Q: A histidine sits among the mostly helical residues of a site on a bacterial DUF3574 domain-containing protein, the target of this nanobody.

Target: MRRLAPLFILWAIACSSVLYVREQCDTLYFGTARPDGTSVTDAEWRQFVREVIEPHVPGFTQWAAQGEWKGKSEATHIVQIVHSAREQPPIAQMIAEYKQRFAQESVLHVRSIVWLQVR

Starting nanobody: QVQLVESGGGLVQPGGSLRLSCAASRSLSSFFSMGWYRQAPGKERESVASHYSTGSTYYADSVKGRFTISRDNAKNTVYLQMNSLKPEDTAVYYCTTLDLYTGEISWGQGTQVTVSS

Predicted starting complex, target first:
């Protein structure tokens, strides 16, 4: 006998449209201390964001922070990108460009799974 | 591995001009970025100019208005037009690429630019 299960499945999907969606949250920690004792300036950071991040990432949040490592404090730019698994930003390339431009050894990258809803 | 062939370096007087070329062994569309770095004796290397896959460009503050980066996609070549050269521009200039998909960095052999009277 034929089943009506497809119709109930469509209704369940329509009702679930008010639920949270599972996505990826990538958080990048851009340290500003340079090996020569200078720092990445705010103007240099804004230029990097405009030239490297903005063209490849349709939406992100950024803020300034202080990082601590072995008693040393460092101004740090944090960039947070929330995206679907199907829309992967070029994070490795952006990190490599930052490290090369500013002589950085590493950039901390944290990925988390988030459930979100845009209201 | 990408191969990068640099040319156009040399000795020039202050106020003079040079044009550096960098031919890549692959299409320029395969790079996230392609550009120029320089290193003077006893100093850290620094980024000079970059051309991104998006079409945007970067210039270090010390060269803005004097240097122009451009490319010829048919020849897989990036150029650095250096005008109004100063003694402070004396360095080895390196062509670099960053792979669009892997982020792998490649470097040319370097070409010497000397600005001296």
């Amino acid at each position: 006998m034929r089943r009506l299960a497809p119709l109930f499945i469509l209704w369940a999907i329509a009702c679930s449209s008010v639920l949270y969606v599972r996505e990826q949250c990538d958080t990048l920690y851009f340290g500003t201390a340079r090996p020569d004792g200078t720092s990445v300036t705010d103007a240099e950071w804004r230029q990097f964001v405009r030239e490297v991040i903005e063209p490849h990432v349709p939406g992100f949040t950024q803020w300034a922070a202080q990082g601590e490592w072995k008693g040393k404090s460092e101004a740090t730019h944090i960039v947070q990108i929330v995206h679907s698994a199907r829309e992967q930003p070029p994070i490795a390339q952006m990190i490599a460009e930052y490290k090369q431009r500013f002589a950085q050894e590493s950039v901390l990258h944290v990925r988390s799974i988030v459930w979100l809803q845009v209201r | 591995q990408v191969q990068l062939v640099e040319s156009g370096g040399g000795l020039v007087q202050p106020g003079g001009s040079l044009r550096l070329s960098c031919a890549a062994s692959r299409s320029l569309s395969s790079f996230f970025s392609m550009g120029w770095y320089r290193q003077a004796p006893g100093k850290e290397r620094e980024s000079v100019a970059s051309h991104y896959s998006t079409g945007s460009t970067y210039y270090a503050d010390s060269v803005k208005g004097r240097f122009t980066i451009s490319r010829d996609n048919a020849k897989n070549t990036v150029y650095l037009q250096m005008n109004s050269l100063k003694p402070e521009d004396t360095a080895v200039y390196y062509c670099t690429t960053l792979d669009l998909y892997t982020g792998e960095i490649s470097w040319g052999q370097g070409t010497q630019v000397t600005v001296s009277s």

Numbering each chain sequentially, without an antibody scheme, that histidine is the target's H56. How are replacements in the binder judged?

A: Every structure and every change in binding is computed, and none is measured. Each candidate is built on the incumbent, the best design so far, and compared with it.

Q: Does S53->D, in CDR2, reduce the binder's affinity?

A: No, it raises predicted affinity greatly, and this candidate becomes the incumbent. S53 only grazes the target's H56, whereas D53 hydrogen-bonds to it. A carboxylate plausibly suits a histidine, which can donate a hydrogen bond and sometimes carries positive charge.

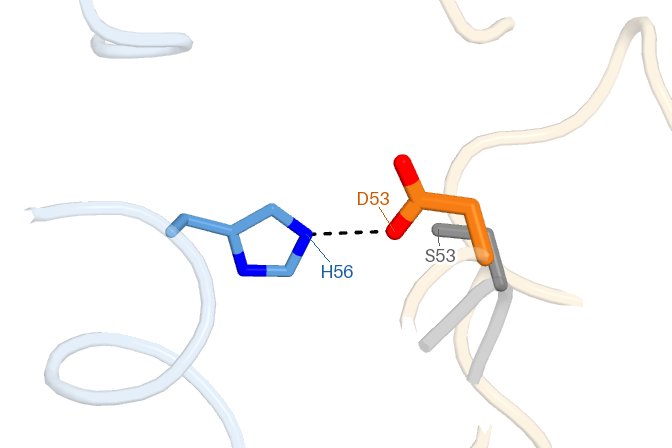
S53->D beside the target's H56, with the old side chain gray, the new one orange and target residues blue. Each close-up shows one of several predicted models, with close polar atoms joined by dashes; the text follows the consensus of the predictions, so the two can differ.

Q: With T54->R next door, would the binder lose grip?

A: No, its modelled grip tightens, and R54 is carried forward. Like threonine, arginine rests against the target's P55 and H56, but it adds a hydrogen bond to the P55 backbone, which may explain the gain. The binder's S56 also settles against the target's E51.

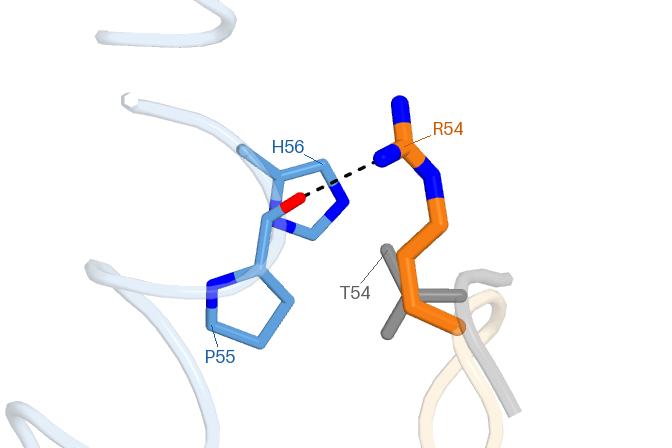
T54->R with the target's P55 and H56.

Q: Would F32->I, in CDR1, outcompete the incumbent?

A: No, it is expected to lose by a wide margin. F32 nestles among the target's V52, H56, P90 and Q93, while the isoleucine candidate cannot be placed reliably. Both residues are hydrophobic, so the ring's size or flat shape probably matters.

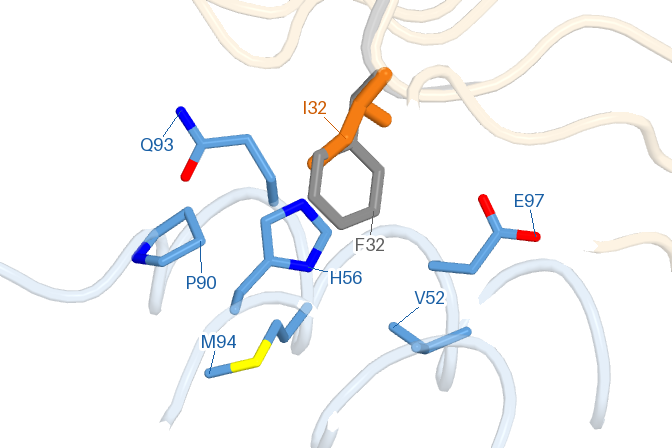
F32->I laid onto the earlier design's pose, with the target's V52, H56, P90 and Q93.

Q: How does Y52->W, in CDR2, alter the interaction?

A: The predicted interaction is greatly diminished. Y52 lies against the target's E51, V52 and E97 and hydrogen-bonds to E97 and R101. Tryptophan yields no trustworthy pose, perhaps because it is bulkier and lacks the hydroxyl.

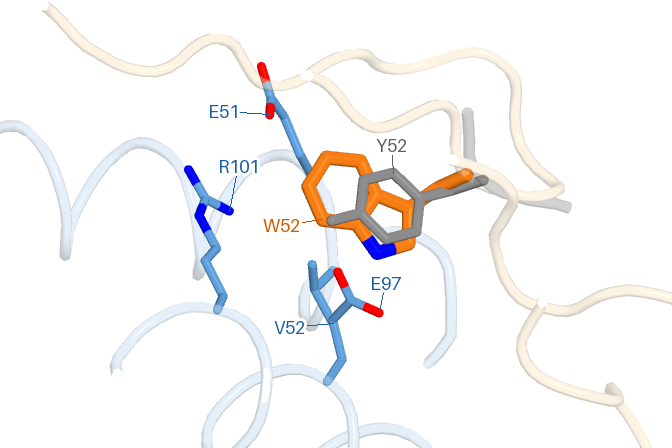
Y52->W with the target's E51, V52, E97 and R101.

Q: Does Y101->T, in CDR3, reduce affinity?

A: No, predicted affinity stays about the same, and the binder keeps Y101. Either residue hydrogen-bonds to the target's Q93 through its own backbone, which presumably makes the side chain less important.

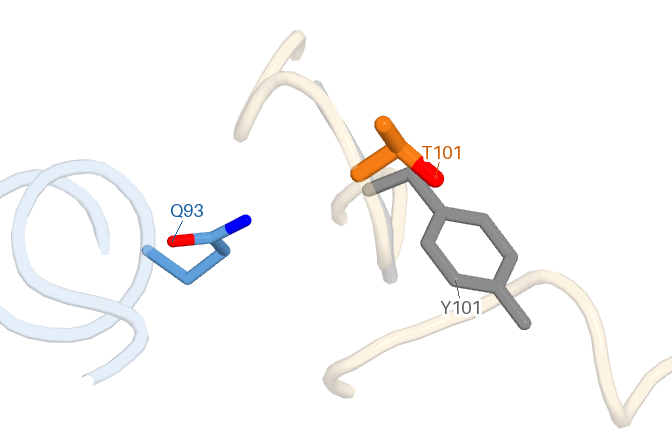
Y101->T with the target's Q93.

Q: If D53->S restored the original serine, would the binder lose grip?

A: Yes, its computed grip loosens, so D53 stays. Here serine also hydrogen-bonds to the target's H56, and the binder's Y59 gains a backbone hydrogen bond to the target's Q47. The contacts alone therefore don't explain the loss; aspartate's charge may make it the better partner.

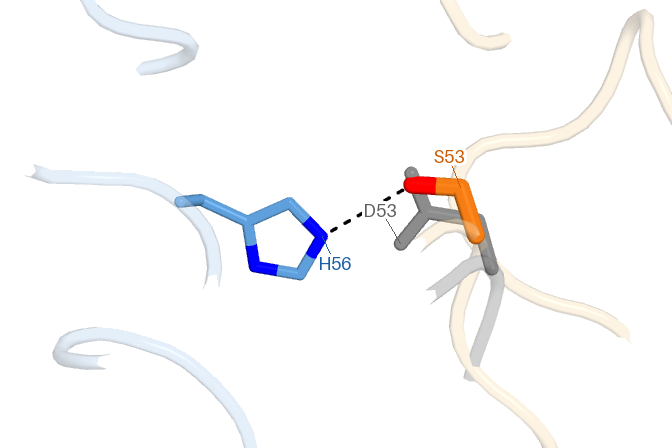
D53->S with the target's H56.

Q: Would a candidate combining F32->T and Y52->R outcompete the incumbent?

A: No, it is predicted to fall far behind. No dependable pose emerges without the rings that meet the target around V52, H56 and E97. The pair doesn't reveal how much each replacement costs.

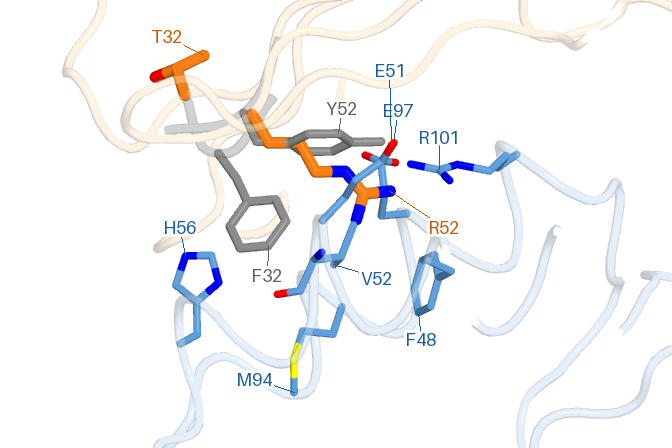
F32->T and Y52->R laid onto the earlier design's pose, with the target's E51, V52, H56, E97 and R101.

Q: What does R54->F do to the interaction?

A: It weakens the modelled interaction. Phenylalanine still leans on the target's P55 and H56, but its side chain cannot hydrogen-bond to the P55 backbone, and the binder's S56 loses its packing against the target's E51. As with threonine, packing alone seems to offer less.

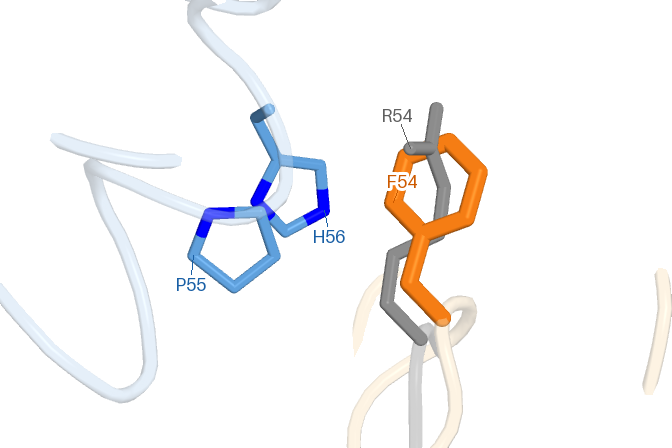
R54->F with the target's P55 and H56.

Q: Does F32->H reduce affinity?

A: Yes, predicted affinity drops sharply, and the binder's placement becomes uncertain. Histidine keeps a flat ring but is smaller and more polar, probably a poor match for the target's nonpolar V52 and P90.

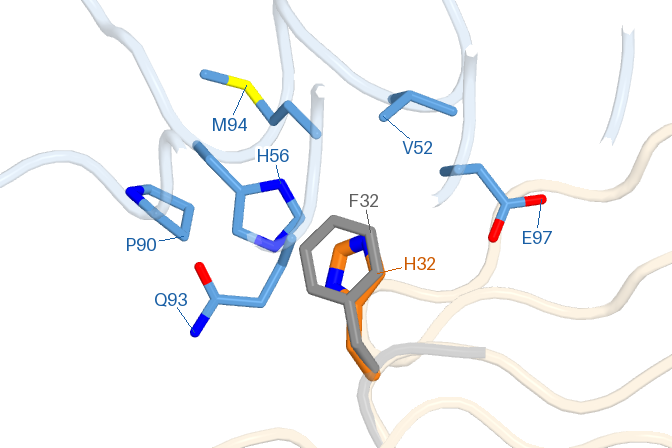
F32->H laid onto the earlier design's pose, with the target's V52, H56, P90 and Q93.

Q: Would T57->S, in CDR2, loosen the binder's grip?

A: No, the expected grip is much the same, and T57 remains. Both residues merely brush the target's E51, so threonine's methyl group appears to add little.

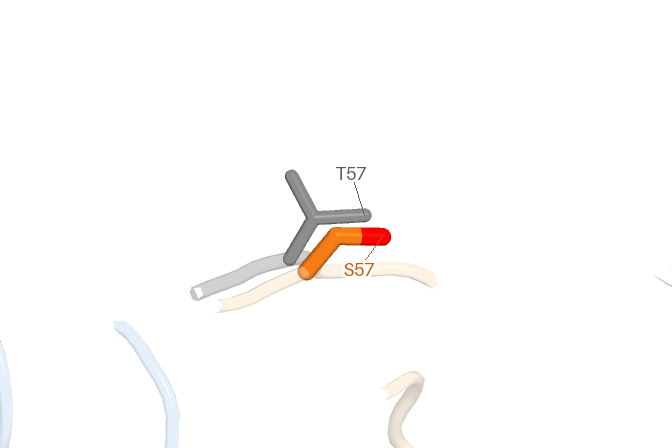
T57->S, with no target residue close enough to be drawn.

Q: Would the F32->E candidate outcompete the incumbent?

A: No, it is predicted to lose heavily, with no reliable bound arrangement. Glutamate would bring a charge where phenylalanine fits against the target's V52 and P90, and burying it there is likely costly.

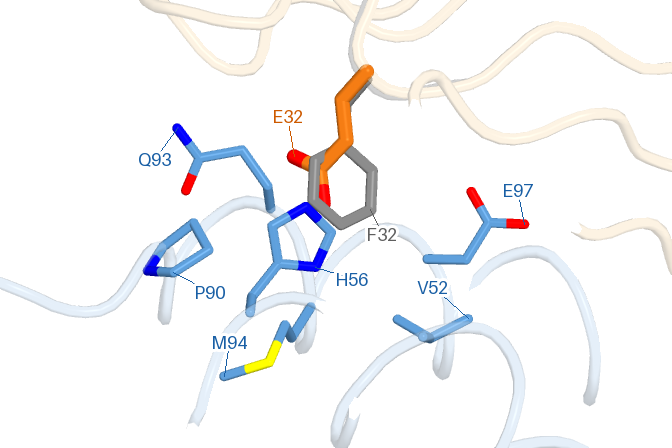
F32->E laid onto the earlier design's pose, with the target's V52, H56, P90 and E97.

Q: How do S33->E, in CDR1, and Y52->D together alter the interaction?

A: The computed interaction is much weaker, and no convincing pose is found. The binder's S33 and Y52 both hydrogen-bond to the target's E97, which acidic replacements might repel. The effect of S33->E cannot be separated out.

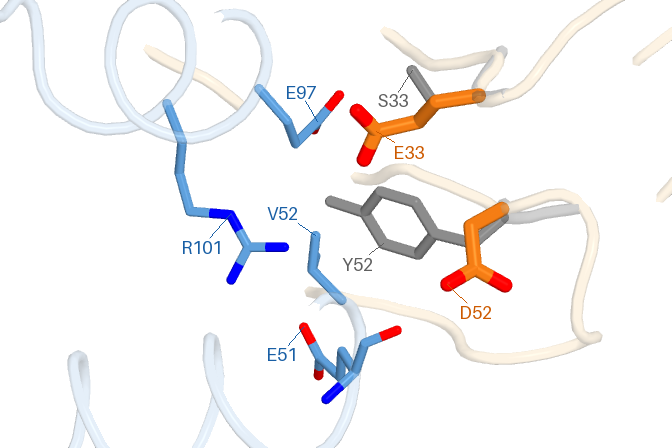
S33->E and Y52->D laid onto the earlier design's pose, with the target's E51, V52, E97 and R101.

Q: Does T102->I, in CDR3, reduce affinity?

A: Yes, it lowers predicted affinity. Threonine and isoleucine both make only glancing contact with the target's Q93, so the contacts leave this loss unexplained.

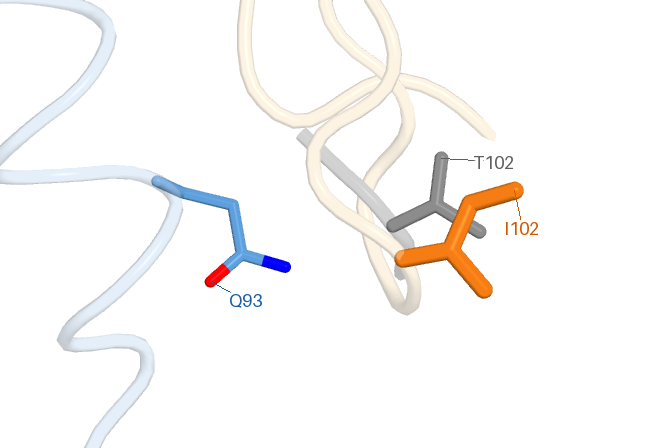
T102->I with the target's Q93.

Q: With T57->Y, would the binder lose grip?

A: No, its modelled grip holds about level, and the incumbent stands. Even this large ring scarcely reaches the target's E51, suggesting a tolerant position at the interface's edge.

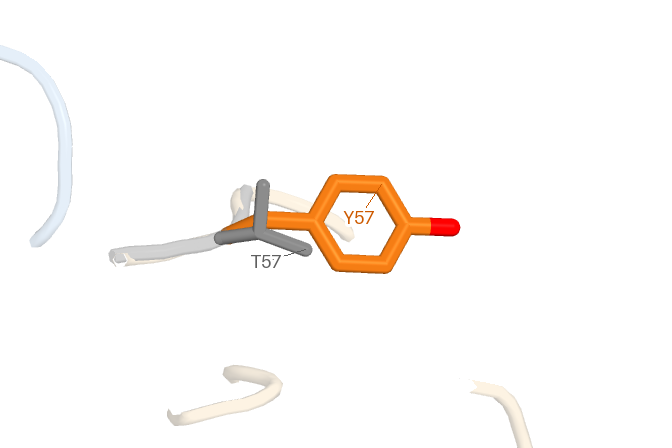
T57->Y, with no target residue near enough to be drawn.

Q: Would S56->R, in CDR2, outcompete the incumbent?

A: Plausibly not; the predictions have them evenly matched, and S56 stays. Serine sits against the target's E51 and hydrogen-bonds to its backbone. Arginine lies along the target's E51 and P55 and bonds to the R50 backbone instead, apparently an even trade.

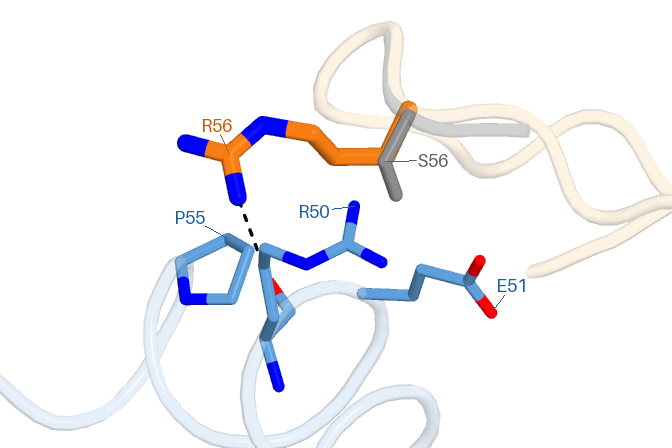
S56->R with the target's R50, E51 and P55.

Q: How does Y52->D alone alter the interaction?

A: It severely diminishes the predicted interaction, even with the binder's S33 intact, and leaves the pose unresolved. Aspartate is probably too short to reproduce tyrosine's bonds to the target's E97 and R101, and it would put negative charge near E51 and E97.

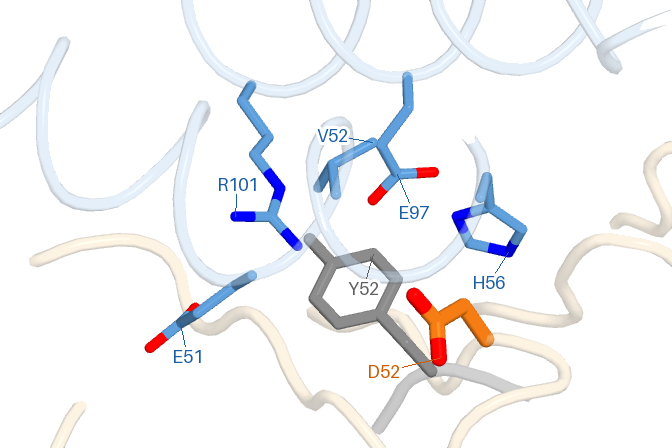
Y52->D with the target's E51, V52, H56, E97 and R101.

Q: Do L98->I and G103->A, both in CDR3, reduce affinity?

A: No, together they raise predicted affinity, giving a new incumbent. I98 meets the target's Q93, A96 and E97, just as leucine does. G103 only skims the target's Q93 and A96, whereas A103 fits against A92 and Q93. The added methyl may fill a small gap, but neither replacement can be credited alone.

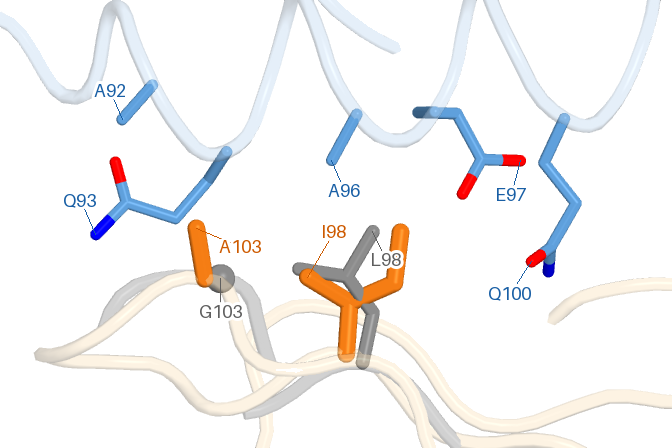
L98->I and G103->A with the target's A92, Q93, A96, E97 and Q100.

Q: Which design comes out best overall?

A: The one carrying S53->D, T54->R, L98->I and G103->A, which has a confidently modelled interface and is predicted to bind far better than the start.

Its sequence: QVQLVESGGGLVQPGGSLRLSCAASRSLSSFFSMGWYRQAPGKERESVASHYDRGSTYYADSVKGRFTISRDNAKNTVYLQMNSLKPEDTAVYYCTTIDLYTAEISWGQGTQVTVSS

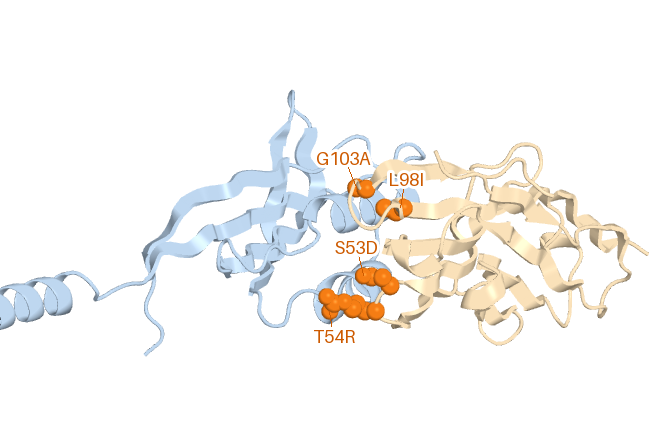
The whole final complex, with the target pale blue, the binder pale orange and side chains that differ from the start as orange spheres.

Q: What does this target want from a binder?

A: The predictions favor aromatic anchors at binder positions 32 and 52. Phenylalanine at 32 fits among the target's V52, H56, P90, Q93 and M94, while tyrosine at 52 combines packing with hydrogen bonds to the target's E97 and R101.

They also favor aspartate at binder position 53, facing the target's H56, and arginine at 54, a long hydrogen-bond donor that reaches the target's P55 backbone. The binder's nonpolar I98 and A103 are preferred as a pair along the target helix bearing Q93.

Binder positions 56, 57 and 101 tolerate the replacements tried, without clear gain. The predictions argue against serine at 53, threonine or phenylalanine at 54, and isoleucine at 102. Above all, they argue against disturbing the binder's F32 or Y52, where even another aromatic ring fares far worse.